A helical minibinder against a CTLH domain-containing protein

The surface that our binder covered was a mostly helical face of a CTLH domain-containing protein from Pancrustacea, a stretch of leucines, methionines and other nonpolar side chains with charged residues along its edges. The binder, 63 residues long, laid two helices across it. Every structure and outcome here was computed, and none was measured in a laboratory.

The target sequence was: MLESGCRLEHPAAAKFRQHVMDGDWAKADIDLNELKPLLEGSPHSLVEMKFLLLEQKYLEYLEDSRALDALHVLRYELTPLKHNTMRVHELSRYP

The starting binder was: MSKKKKRIKKAREEVKKAFDNAMKKMQEVSAEGDPSEEALEEVKQAQKDFRDALRRRSKAKSQ

In silico complex, binder last:
């Protein structure tokens, strides 16, 4: 059951779903940033979601044989999060 | 529709459902001043389900 004002879907959530389903990770990241105000009470949740998007972006660059783009994600987007560092180390060994 | 296209369509729907559930759980915790351990664990599980759905989507595309 929906309650007015407490369960309205934020427009960025709808955009995020579509961009993720389309594999448009750059636009999905923009949408996630727009969702930050809804999730400020749980900032760790936001960092985890950002990590999951970047992990997928990295893996898809590797799948597409775009090794330099994947390296950029690993060095400049995943590593600076300082989040799930053991998993980031594992990802670096995939090539 | 081919088997590959059906797997991709199913995987996309799984991503949508997993994200909607993860967003719901994250918003519930964000709105609480002192969320329970159970609520925090539900967020972790929902995010894991979302990650798994993304992986299945990638596998469906590559097969």
């Amino acid at each position: 059951m929906l309650e007015s004002g407490c369960r309205l879907e934020h427009p960025a959530a709808a955009k995020f779903r579509q961009h993720v389903m389309d594999g448009d990770w750059a636009k999905a990241d923009i949408d996630l940033n727009e969702l930050k105000p809804l999730l400020e009470g749980s900032p760790h949740s936001l960092v985890e979601m950002k990590f999951l998007l970047l992990e997928q972006k990295y893996l898809e660059y590797l799948e597409d044989s775009r090794a330099l783009d994947a390296l950029h994600v690993l060095r400049y987007e995943l590593t600076p999060l300082k989040h799930n560092t053991m998993r980031v180390h594992e990802l670096s060994r995939y090539p | 529709m081919s088997k590959k296209k059906k797997r991709i369509k199913k995987a996309r729907e799984e991503v949508k459902k997993a994200f909607d559930n993860a967003m719901k759980k994250m918003q519930e915790v964000s709105a609480e001043g002192d969320p329970s351990e159970e609520a925090l664990e539900e967020v972790k599980q929902a995010q894991k389900d979302f990650r798994d759905a993304l992986r299945r989507r990638s596998k469906a595309k590559s097969q």

The binder's first helix ran from target M21 and R17 toward target L38 and L39. Its second helix crossed target M49, L52 and Q56. A script chose the changes, always in the binder, and each trial was compared with the running best, initially the starting design.

We began with S30R. Binder S30 lay against target L39 and G41 and hydrogen bonded to the backbone of L38 and G41. With S30R introduced, the predicted affinity fell. The arginine kept the bond to target L38 and touched L38 and L39, but lost G41 altogether. A small side chain probably fitted better where the target's helix gave way to a loop.

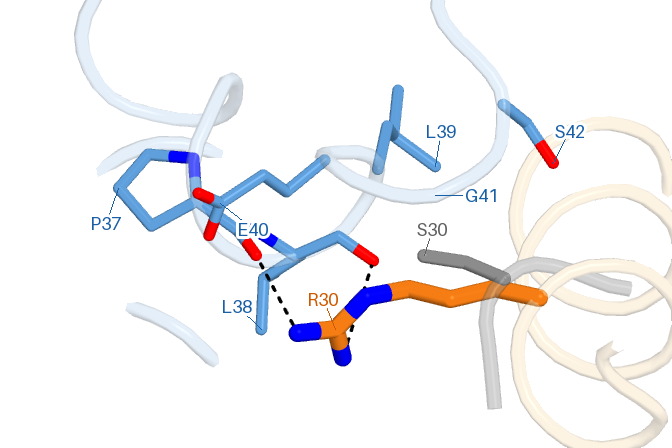
S30R beside target L38, L39 and G41, with the old side chain gray, the new one orange and target residues blue. Throughout, dashed lines are the polar contacts of just the one model drawn; a bond that most other predictions lack is treated as absent in the text.

Next came L54K, on the second helix, where the leucine rested against target Q56. Against the running best, this variant lost heavily on predicted affinity. No reliable bound arrangement emerged, so there were no new contacts to read. A likely reason was the cost of putting a charge near nonpolar target residues such as V20, W25 and L52.

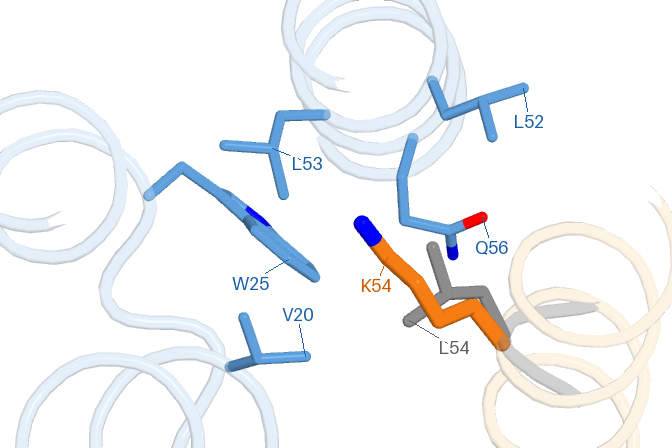
L54K laid onto the earlier design's pose, near target V20, W25, L52 and Q56.

M23D replaced a first-helix methionine that touched target L35, L38 and L39. It was expected to weaken the complex greatly. The binder could no longer be placed with confidence. Aspartate is short and costly to strip of water, and three leucines presumably offered it nothing in return.

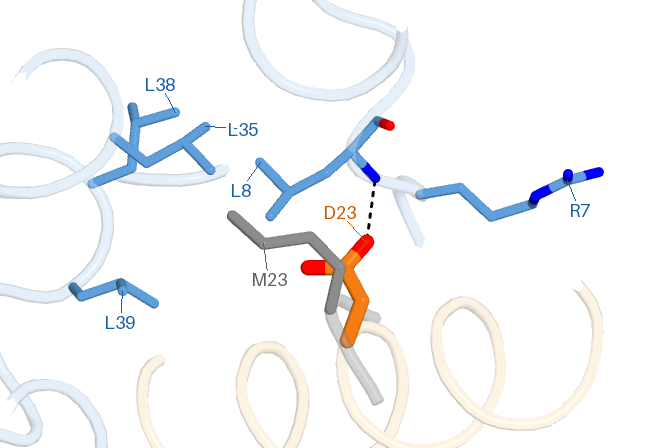
M23D near target L35, L38 and L39.

L54D returned to the leucine beside target Q56, this time with a negative charge. The predicted interface was far worse than that of the running best, and again the binder's position was uncertain. Since both charges had fared badly, the site seemed to call for a nonpolar side chain.

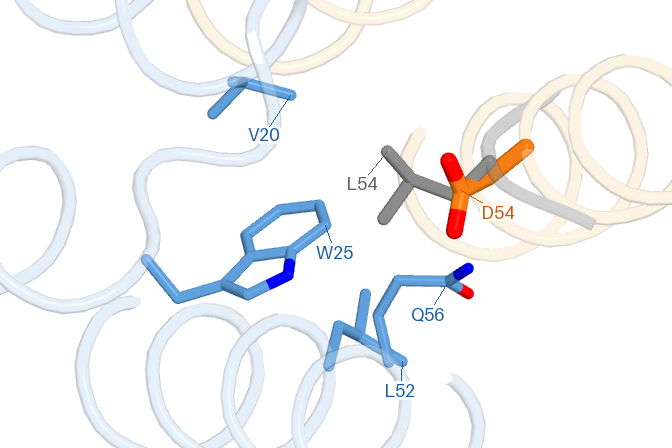
L54D laid onto the earlier design's pose, near target V20, W25, L52 and Q56.

Let's talk about R51E. Binder R51 lay on target L52 and formed a salt bridge with E55, while sitting near the like charge of target R87. The change badly hurt predicted binding. The glutamate still touched target L52 but now faced E55 with the same charge, and binder S58 lost its hydrogen bonds to target Q56 and E60. Trading attraction for repulsion was a plausible part of the cost.

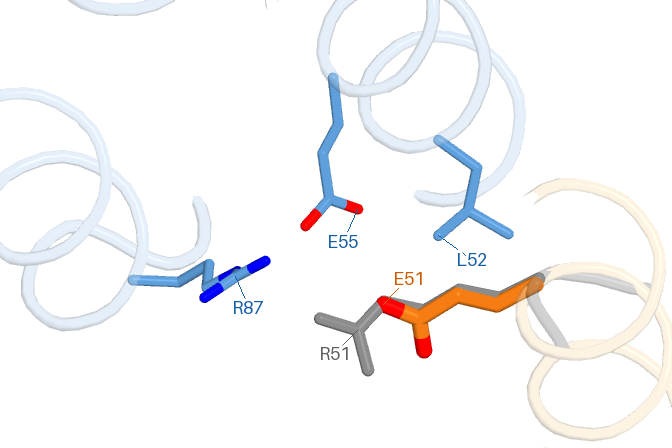
R51E with target L52, E55 and R87.

R51N put a neutral side chain in place of that same arginine between target E55 and R87. With it, the predicted affinity dropped sharply. The asparagine touched only target L52, and binder M23 lost target L38 and L39. Repulsion alone therefore could not explain both results. Arginine's reach, its positive charge, or both apparently mattered.

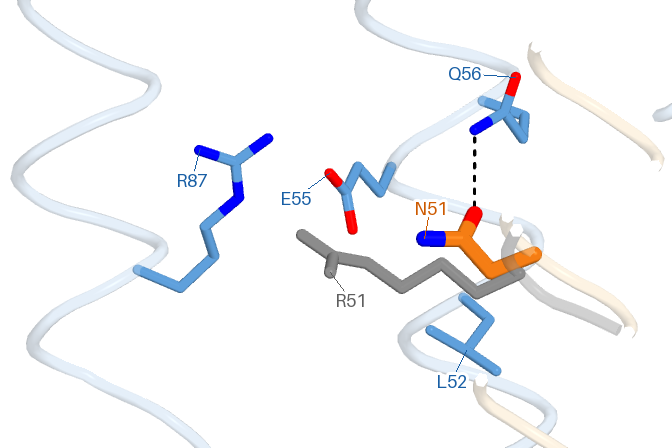
R51N with target L52, E55, Q56 and R87.

K16Y changed a first-helix lysine that leaned on target R17. With the tyrosine introduced, the predicted affinity held about steady. The ring also leaned on target R17, but the binder shifted: its V15 gained target V20, while its F19 lost target A13 and R17. The gains and losses may simply have cancelled.

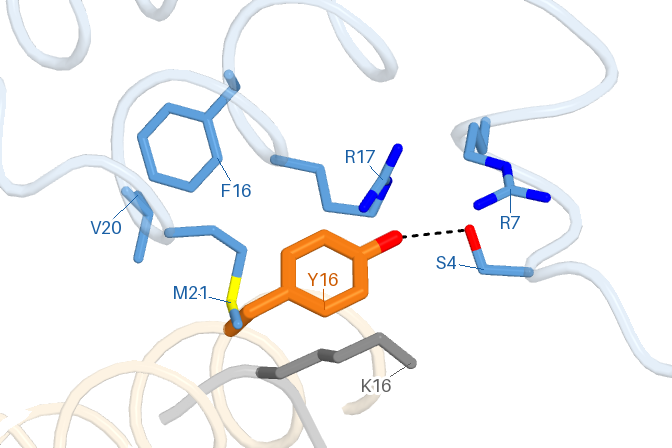
K16Y near target F16, R17, V20 and M21.

K5E reversed a charge near the binder's N terminus, at a residue with no consistent target contact. Against the running best, the variant won on predicted affinity, and it was carried forward. The glutamate made no consistent contact either. Elsewhere, binder K16 gained target M21, binder F19 traded target A13 for V20, and binder M23 traded target L35 and L38 for F16. An acid in this run of lysines might have steadied the helix, but the contacts did not explain the gain.

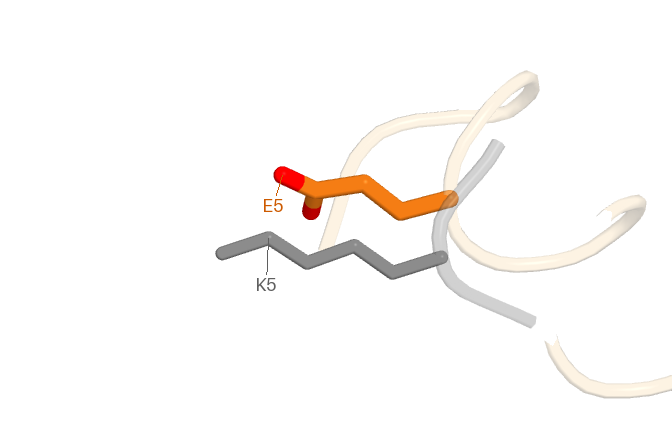
K5E, with no target residue close enough to be drawn.

Q27F changed a first-helix glutamine that touched target L38. It was expected to strengthen the complex, and it joined K5E in the running best. The phenylalanine covered both target L38 and L39. A nonpolar side chain probably shielded these leucines from water more favorably than a polar amide had.

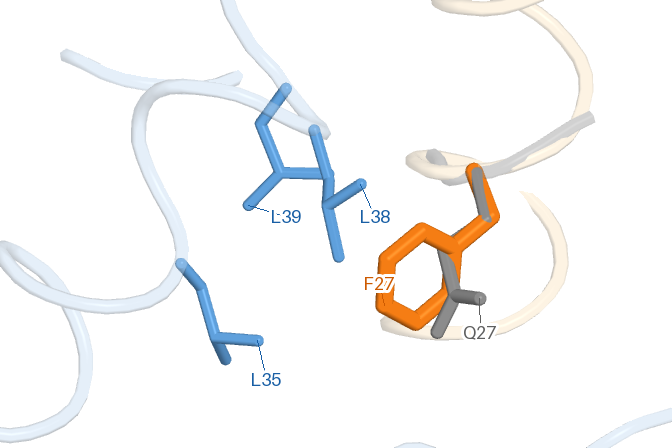
Q27F near target L35, L38 and L39.

S30R was then tried on this new background, where the serine bonded to the backbone of target L39 and lay against L39 and G41. The predicted interface was worse than that of the running best. As before, the arginine bonded to the backbone of target L38, touched both leucines and left G41. Seeing this on two backgrounds supported the idea that the loop suited a compact neighbor.

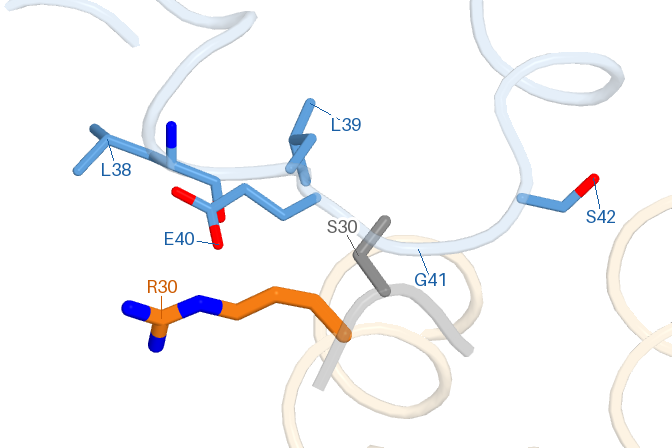
S30R beside target L38, L39, E40, G41 and S42.

Now consider R12L. Binder R12 rested on target M21 and hydrogen bonded to its backbone. The change made no real difference to predicted binding, so R12 stayed. Leucine gave up the hydrogen bond but kept the contact with target M21, suggesting that the bond was dispensable or that better nonpolar packing made up for it.

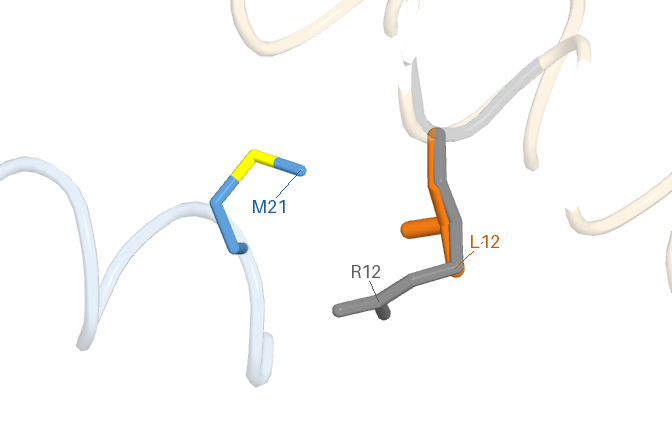
R12L beside target M21.

F50N replaced a second-helix ring seated among target V20, M49 and L53. With this change, the predicted affinity fell steeply. The asparagine lost all three contacts and hydrogen bonded to target Q56 instead. The whole binder shifted, its V15 leaving target M21 and its M26 leaving target L39. The ring had probably served as an anchor, which one polar bond could not replace.

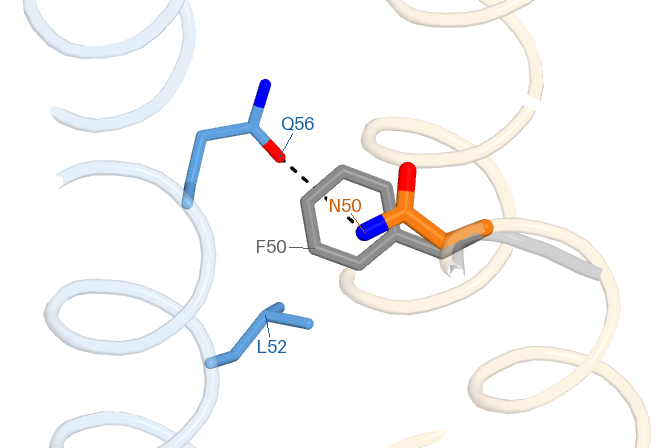
F50N near target L52 and Q56, with the old binder laid onto the new pose.

F19L changed a ring on the first helix that touched target F16, R17 and V20. Against the running best, the variant roughly tied on predicted affinity and was not kept. Leucine retained target R17 and V20 but lost F16, while binder M23 gained target A13. A smaller nonpolar side chain seemed sufficient here.

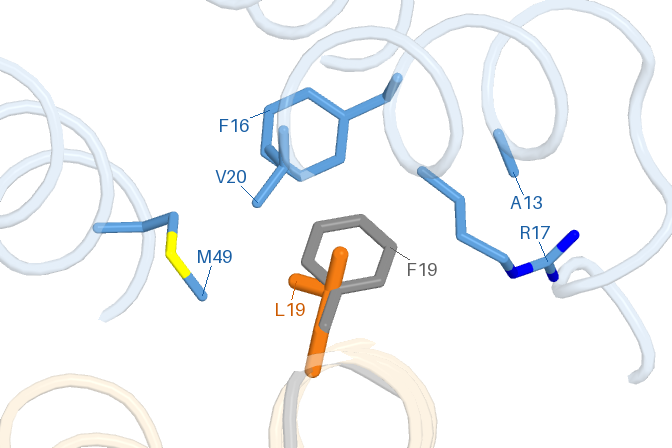
F19L near target A13, F16, R17, V20 and M49.

Q47F replaced a second-helix glutamine that lay against target S45 and E48 and hydrogen bonded to the backbone of S45. It was expected to weaken the complex. The ring kept both neighbors and added target M49, but could not make the hydrogen bond. Binder K16 and D20 also lost their packing against target R17. The added nonpolar contact apparently did not repay these losses.

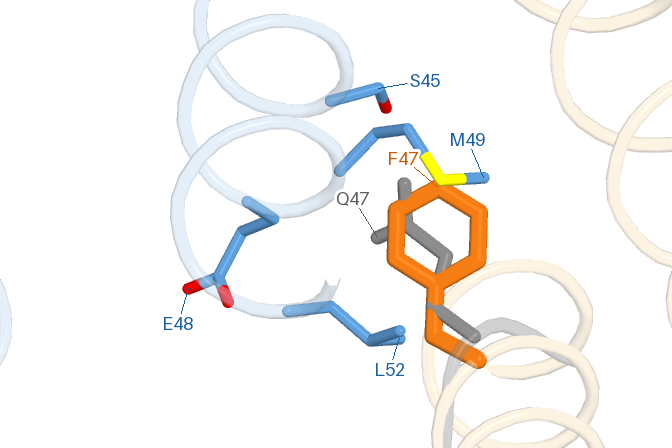
Q47F near target S45, E48, M49 and L52.

F27V shrank the ring that covered target L38 and L39. The predicted interface was about equal to that of the running best, which kept F27. Valine touched only target L38, but binder M23 picked up L39, perhaps compensating for the smaller side chain.

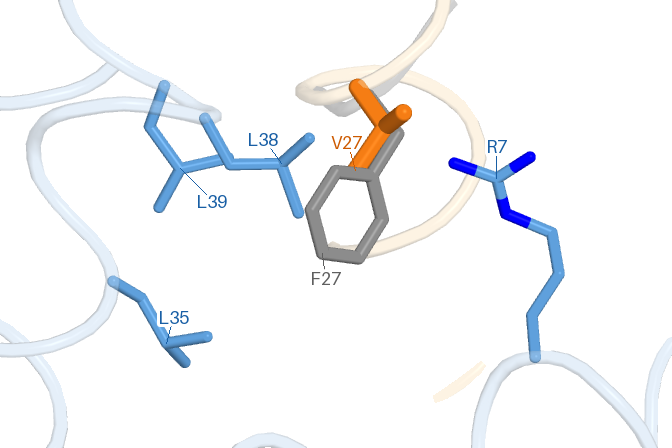
F27V near target L35, L38 and L39.

Let's turn to M26W. This first-helix methionine sat among target L39, S45 and M49. The change hurt predicted binding severely. Tryptophan kept those contacts and even added target L32 and L46, while binder S30 lost target G41 and binder D20 lost its packing against target R17. The rigid double ring may have been too bulky for a space that flexible methionine could fill. Touching more residues did not guarantee a better fit.

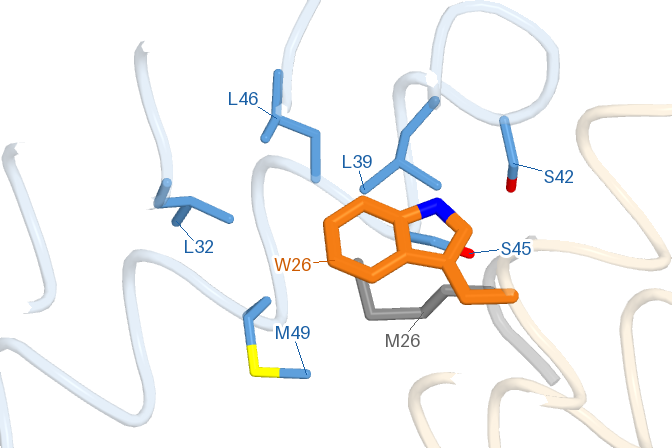
M26W among target L32, L39, S45, L46 and M49.

F27I offered another substitute for the ring over target L38 and L39. With it, the predicted affinity stayed about where it was, and F27 remained. Like valine, isoleucine touched target L38 while binder M23 took up L39. Binder S30 also gained a hydrogen bond to the backbone of target S42. Taken together, the variants at binder position 27 suggested that nonpolar character mattered more than an aromatic ring.

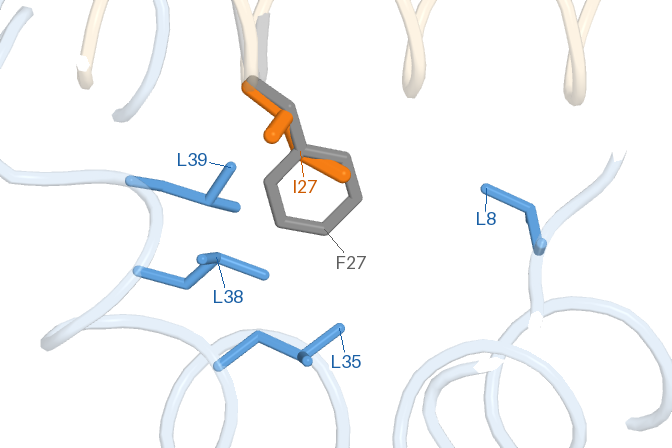
F27I near target L8, L35, L38 and L39.

M23H changed a methionine whose only steady partner in the running best was target F16. With histidine introduced, the predicted affinity plunged, and no dependable bound arrangement was found. As with aspartate, a polar side chain probably sat poorly in these nonpolar surroundings. The methionine's sparse contacts had understated its apparent importance.

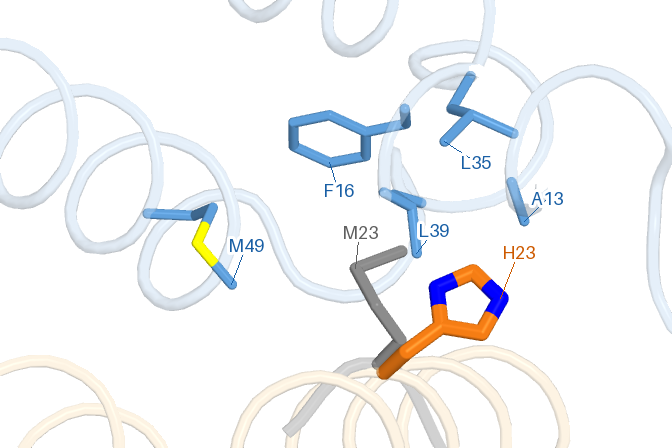
M23H laid onto the earlier design's pose, near target A13, F16, L35, L39 and M49.

V15L enlarged a first-helix valine resting on target M21. Against the running best, it about tied on predicted affinity and was not adopted. Leucine touched the same methionine and gained no other partner, so the extra carbon seemed to add little.

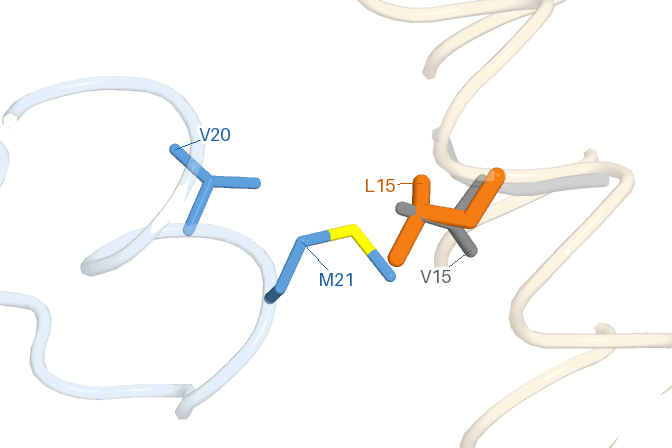
V15L beside target V20 and M21.

The best design overall was therefore K5E/Q27F. It was predicted to bind far better than the start, and its modelled interface was a confident one.

Its sequence was: MSKKEKRIKKAREEVKKAFDNAMKKMFEVSAEGDPSEEALEEVKQAQKDFRDALRRRSKAKSQ

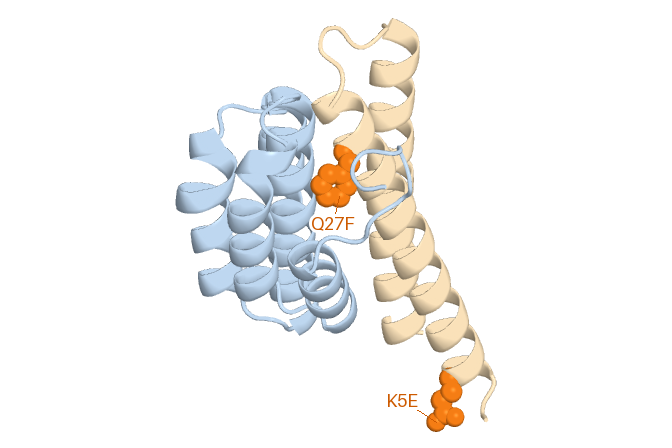
The whole final complex, with the target pale blue, the binder pale orange and the changed side chains, E5 and F27, as orange spheres.

So what did this target want from a binder? The predictions favored a well-fitted nonpolar core: F50 against target V20, M49 and L53, L54 against target W25 and Q56, M23 against target F16, and M26 against target L39, S45 and M49. They disfavored the polar or charged replacements tried at binder positions 23, 50 and 54, and the bulk of tryptophan at 26. Over target L38 they favored a nonpolar residue at binder position 27, with phenylalanine, valine and isoleucine about equal.

Around that core, the predictions favored a small S30 over arginine beside the target's G41 loop, and a hydrogen-bonding Q47 over phenylalanine beside target S45. They strongly favored R51 over glutamate or asparagine, although its salt bridge to target E55 was absent from the final model. Binder positions 12, 15 and 19 accepted leucine, and 16 accepted tyrosine. Away from the interface, they favored glutamate over lysine at binder position 5, for reasons the contacts left open.